# Designing a minibinder against a bS18 acetyltransferase

The target was [ribosomal protein bS18]-alanine N-acetyltransferase from Legionellaceae.

Target sequence: MRPKIRPMQQNDIDRVYEIEVMSHRAPWSRDILSDCVLVGYDCRVIESKKRIEGYVICRYSFNVCHILNLCVAVSAQRKGYGRSLLRAVLSSLVNTNFDTVILEVRPSNVAALALYEKFGFRKDAIKEAYYQDENGYEDAILLKKLISKKQT

Starting binder: MKLKDIGFKENYSEEQREVIAQALKDLLEAILKGDSKKAKKKFERLAGLFKSPEDVIEAIKEA

Folding the sequences together gives this model.
Amino acid sequence: MRPKIRPMQQNDIDRVYEIEVMSHRAPWSRDILSDCVLVGYDCRVIESKKRIEGYVICRYSFNVCHILNLCVAVSAQRKGYGRSLLRAVLSSLVNTNFDTVILEVRPSNVAALALYEKFGFRKDAIKEAYYQDENGYEDAILLKKLISKKQT
Amino acid sequence: MKLKDIGFKENYSEEQREVIAQALKDLLEAILKGDSKKAKKKFERLAGLFKSPEDVIEAIKEA
């Protein structure tokens, strides 16, 4: 069983939104997920057996890759899909002018923190009351990874 | 440029507002290029994110 990572398309949005709603306390709206593709963000999905089981959304600005959303369906967790998506993004930055990757994560998201730490992300800052939902506020940890230039 | 409270239909997060801001810039670019078909399509999509279509026009001024 080999998953496939490919660009997100508009006909993927219903399934991506389904995963988003089931996985996040404050899910993005469907229209915003659709607009990420339309505005040219780097949006990728991971498929297993022709079923989308996860996605990643990145924005690029100057030399920085900002991972805005990285999510795997609850039913498909613990199969390495999040690791595969993250690796695909990071590998695509090798031999480019991008030298920095950043993201925000809830302190309560222990699994995501463990994943990012294994990939060399380190705490860079705390964004107070960054996340807001019906249950209140939570700080965000801003994580940062530096991308080493390839030696020739 | 940060988007202020300008009549969004929902309470969008900071990340979601950044997506909206980019979509507004793309709309403005289509208008300035005179691509009426593209501009109309982009306007119609953006109007769905605001309480009224007039709010899109106000948001463009902020972008």

All structures and outcomes below were computed predictions, and none came from laboratory measurement.

## Step 1

The binder change L49->Y, in helix 2, was predicted to be highly advantageous. Leucine had rested against target D31 and I32. Tyrosine kept that packing, extended it to D35, and hydrogen-bonded to D35 and the backbone of D31 and I32. A ring with a polar tip probably suited this partly acidic, partly hydrophobic helix. This became the running best.

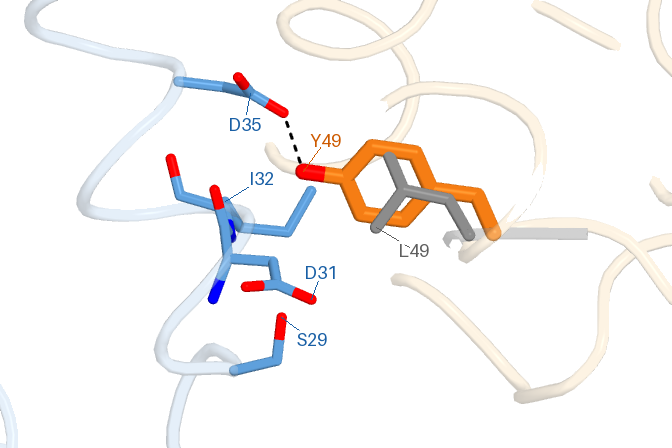
L49->Y near target D31, I32 and D35, with the old side chain gray, the new one orange and target residues blue. Each close-up shows one of several predicted models, with close polar atoms joined by dashes; the description keeps to bonds found in a majority of the models.

## Step 2

Q16->D + A23->E + R45->I + Y49->F was expected to reduce affinity and was dropped. The binder adopted a different pose, with E23 paired with target R59. However, F49 lacked tyrosine's hydrogen bonds and I45 lacked arginine's salt bridge to target D35, losses that may have outweighed the gain.

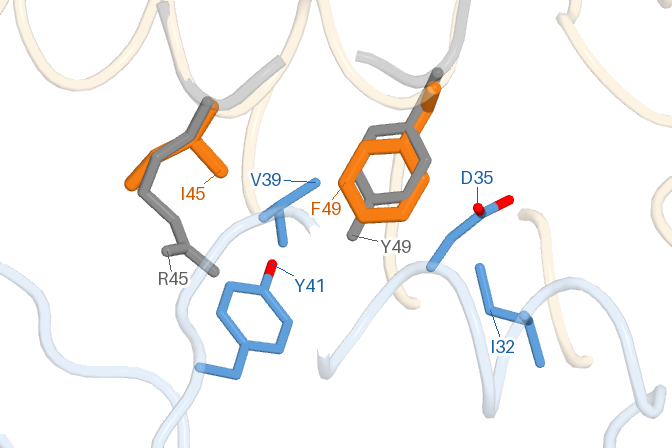
Y49->F + R45->I near target I32, D35 and V39, with the old binder overlaid on the new pose.

## Step 3

E15->G + E18->I, in helix 1, was expected to give a stronger binder and became the running best. Glycine removed a negative charge near target E104, at the cost of a hydrogen bond to Y130. Isoleucine packed against target R59 and L68, while binder E14 gained a salt bridge to target K127. Reduced repulsion and added hydrophobic contact could both have contributed.

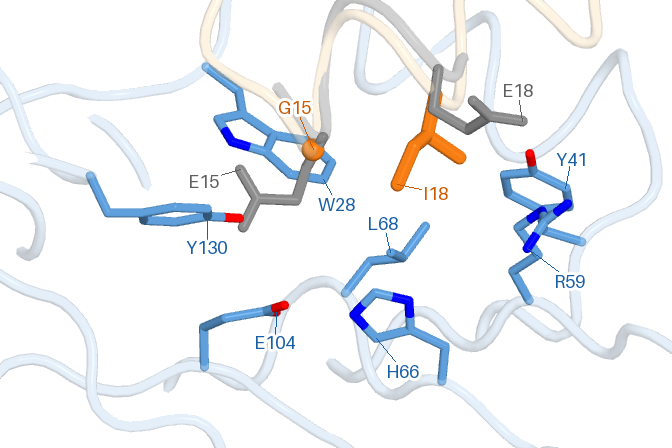
E15->G + E18->I near target R59, L68, E104 and Y130.

## Step 4

G48->I was predicted to be tolerated, with no clear gain, and was not kept. Isoleucine reached target D31 from helix 2, where glycine had made no lasting contact, but this packing apparently added little.

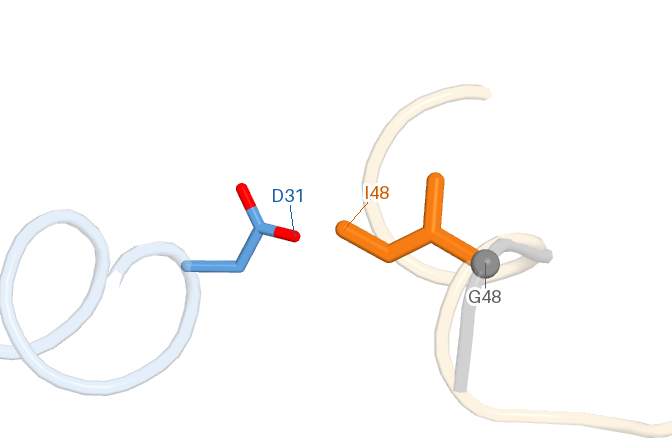
G48->I beside target D31.

## Step 5

K42->Y + G48->I was predicted to be severely damaging and was discarded. No reliable binding pose emerged. Since I48 alone had been tolerated, tyrosine or the combination was implicated, although neither original residue had held a steady contact that would explain the result.

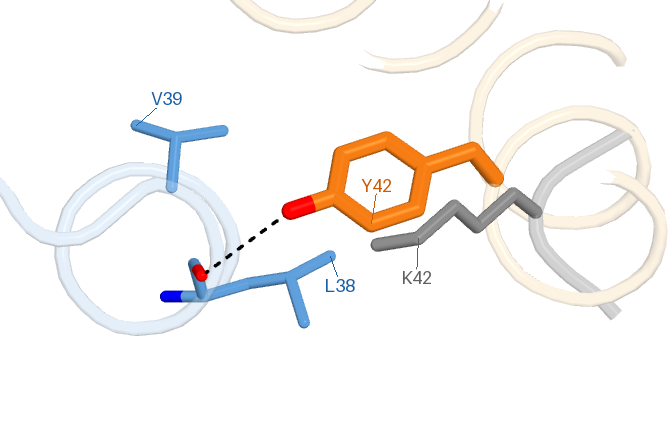
K42->Y near target L38 and V39.

## Step 6

E14->Q + Q22->Y + D26->S was expected to give a far weaker binder and was set aside. The complex could not be modelled confidently. The changes removed the charge that paired with target K127 and put a bulky ring where glutamine had fitted against target V39 and Y41. Either might have mattered.

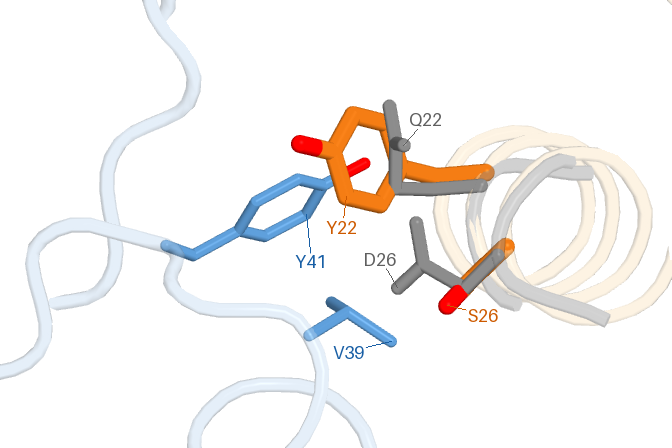
Q22->Y + D26->S near target V39 and Y41.

## Step 7

A23->L + L32->E + K41->E + E62->R was expected to enhance affinity, giving a new running best. Alanine had only grazed target V39, whereas leucine packed on both V39 and D35. Binder E41 just brushed target L38, and binder positions 32 and 62 stayed off the interface. Better filling at 23 was a plausible cause, though never tested alone.

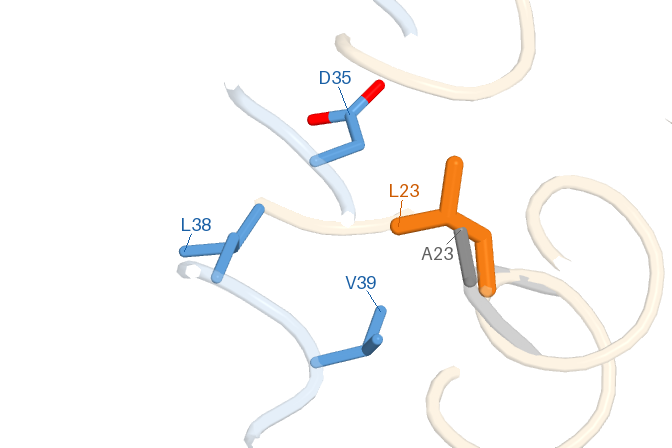
A23->L near target D35, L38 and V39.

## Step 8

F8->L + K42->Y was predicted to be tolerated but brought no advantage, so the running best stood. Tyrosine packed against target L38, which lysine had only skimmed, while loop position 8 remained out of contact. Y42 could therefore be accommodated in this background.

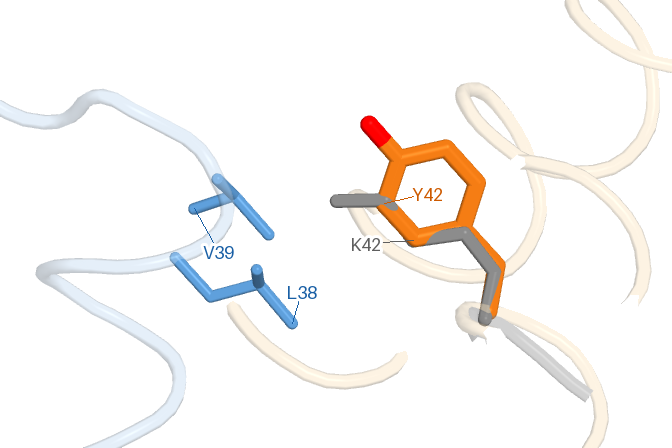
K42->Y beside target L38 and V39.

## Step 9

Q22->L was expected to reduce affinity sharply and was not retained. Leucine kept the contact with target V39 but lost Y41. Despite new contacts at binder G15 and V19, E14 lost its salt bridge to target K127 and Q16 its hydrogen bond to the target S29 backbone. Glutamine seemed to help seat helix 1 as a whole.

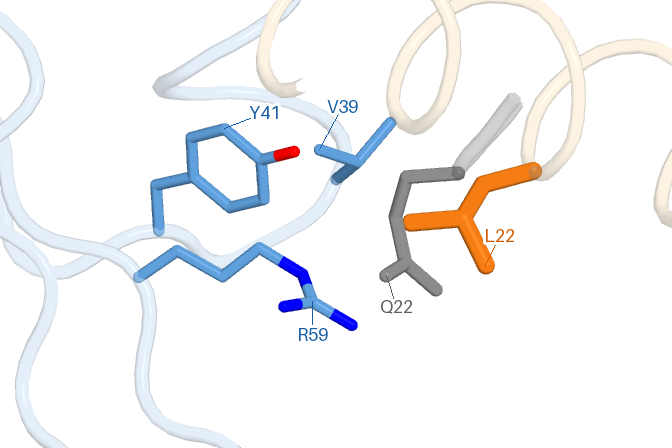
Q22->L near target V39, Y41 and R59.

## Step 10

K4->R + E14->R + E32->K + Y49->L was predicted to be very damaging and was dropped. Leucine touched only target I32, giving up tyrosine's hydrogen bonds, and binder R45 lost a salt bridge to target D31. R14 also placed a positive charge near target K127, while binder positions 4 and 32 made no steady contact. Step 1 pointed to the lost tyrosine as a likely contributor.

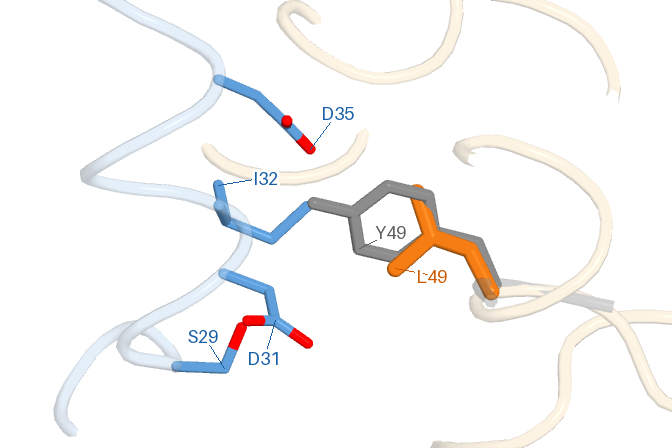
Y49->L near target D31, I32 and D35.

## Step 11

A much weaker binder was expected from N11->S + Q22->I + R45->N, which was discarded with no dependable pose. N11 had hydrogen-bonded to target Q132, and R45 had formed salt bridges with target D31 and D35, which neutral asparagine could not supply. Q22 again gave way to a hydrophobic residue, but blame could not be apportioned.

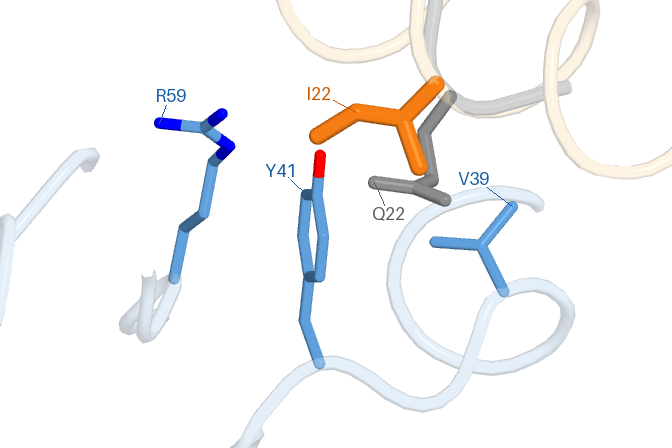
Q22->I near target V39, Y41 and R59, with the variant overlaid on the earlier pose.

## Step 12

E14->D + I18->N was expected to lower affinity and was not kept. The shorter aspartate still touched target Y130 but no longer paired with K127. Asparagine made a backbone hydrogen bond with target Y41, yet gave up the packing on L68, probably a poor trade beside a hydrophobic side chain.

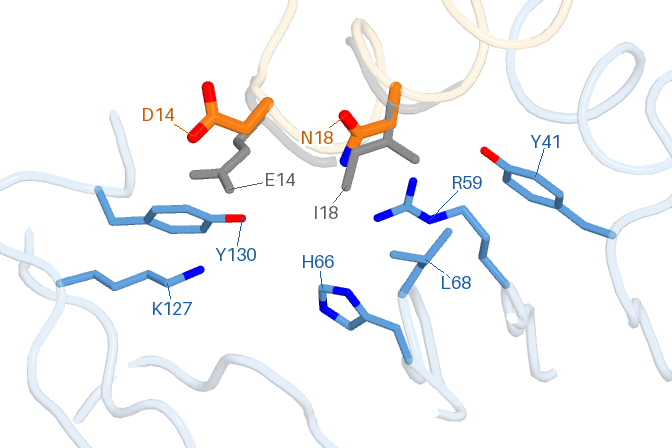
I18->N + E14->D near target Y41, L68, K127 and Y130.

## Step 13

I18->E + V19->I + Q22->N was predicted to be strongly damaging and was rejected, its pose uncertain. It returned a charge beside target L68, enlarged the valine nestled against target I32, D35 and C36, and shortened Q22. Any of these could have unsettled helix 1.

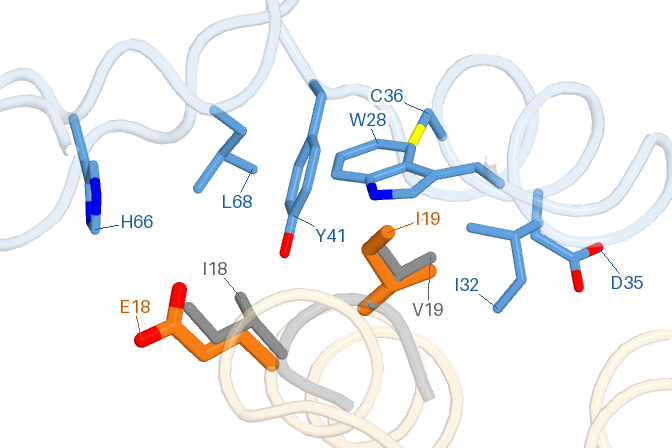
V19->I + I18->E near target I32, D35, C36 and L68.

## Step 14

I6->D + K42->Y + G48->I was predicted to be advantageous and became the running best. Y42 packed on target L38 and I48 on target D31, extending helix 2's footprint, while loop residue D6 made no steady contact. The same helix 2 pair had fared badly in step 5, so D6 or the step 7 changes presumably made the difference. The contacts did not show how.

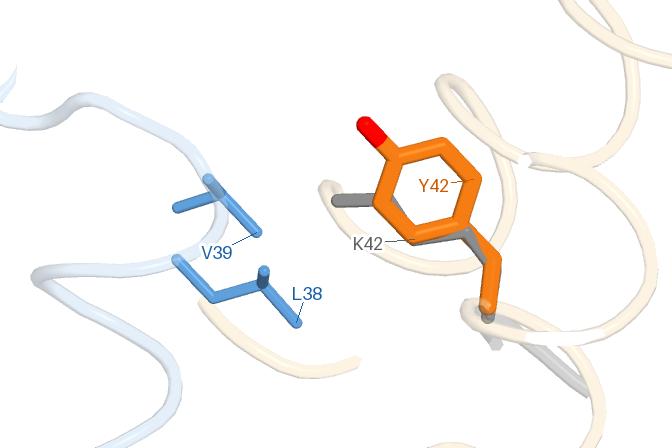
K42->Y next to target L38 and V39.

## Step 15

D26->N was expected to leave affinity about unchanged and was not adopted. Aspartate had scarcely touched target V39, whereas asparagine hydrogen-bonded to its backbone. At the interface edge, that bond may simply have replaced one to water.

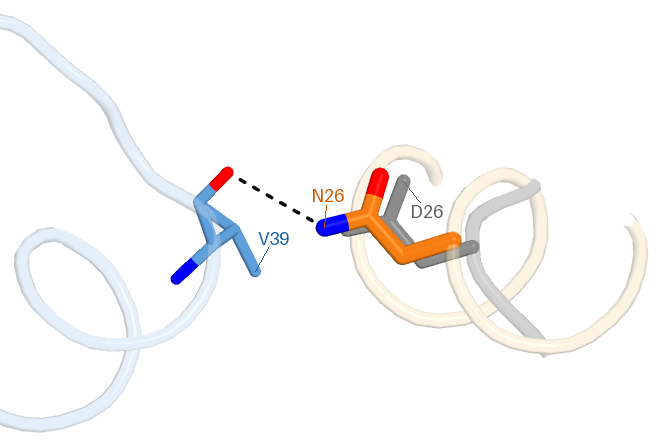
D26->N beside target V39.

## Step 16

N11->Y + S13->A + G15->A + E41->S was expected to weaken binding greatly and was dropped. No convincing pose was found. Tyrosine replaced the asparagine bonded to target Q132, and alanine added bulk close to target W28 and Y130. Both were plausible causes, while binder S13 and E41 had made only marginal contacts.

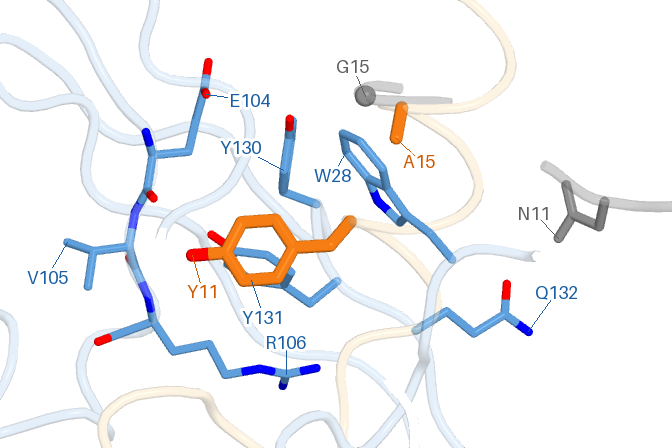
N11->Y + G15->A near target W28, Y130 and Q132, with the variant overlaid on the earlier pose.

## Step 17

Q16->K + L23->H + D26->Y was predicted to be highly damaging and was discarded, again without a trustworthy pose. Q16 had packed on target W28 and I32 and bonded to the S29 backbone, while L23 had covered target D35 and V39. Lysine and histidine may have fitted these sites poorly, though the changes were not separated.

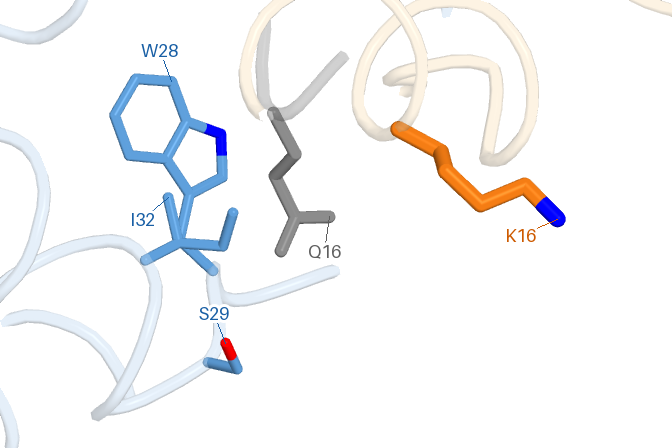
Q16->K near target W28, S29 and I32, with the variant overlaid on the earlier pose.

## Step 18

E14->R was predicted to be tolerated, leaving the running best in place. Arginine kept the packing on target Y130, while both the K127 salt bridge and the like-charge proximity to target E104 disappeared. These effects may have cancelled, suggesting that the salt bridge was dispensable and that other changes drove the loss in step 10.

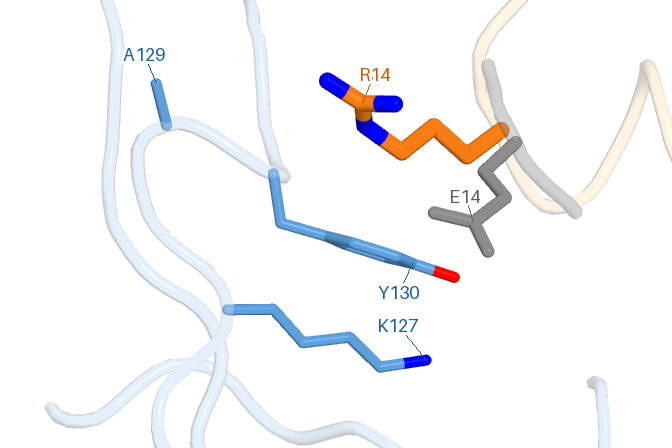
E14->R near target K127 and Y130.

## The final design and what the target favored

The best design came from step 14, combined the changes of steps 1, 3, 7 and 14, and was expected to bind far more strongly than the start.

Final binder: MKLKDDGFKENYSEGQRIVIAQLLKDLLEAIEKGDSKKAKEYFERLAIYFKSPEDVIEAIKRA

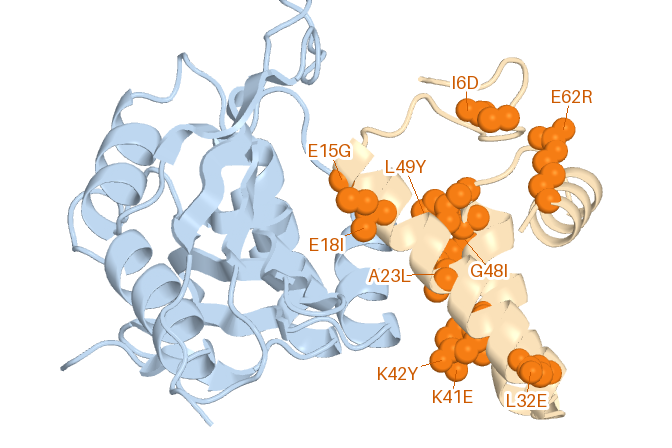
The final complex, with the target pale blue, the binder pale orange and side chains differing from the start as orange spheres.

The predictions favored a binder that covered the target helix from D31 to V39 with hydrophobic packing and well-placed polar groups. The clearest preferences, each isolated by a single change, were tyrosine at binder position 49, packing and hydrogen-bonding around target D31, I32 and D35, and glutamine at 22, against target V39 and Y41.

Combined changes supported a positive R45 facing the target's aspartates, aliphatic residues at 18, 19 and 23, a minimal residue at 15, and the amides of N11 and Q16. Binder I20 also packed on target I32 but was never varied. Y42 and I48 added packing whose value depended on the background, while positions 14 and 26 allowed some latitude.

The predictions argued against removing the hydroxyl at 49, replacing Q22, making position 18 polar or neutralizing R45. They also showed that an extra contact alone did not guarantee a gain in modelled affinity.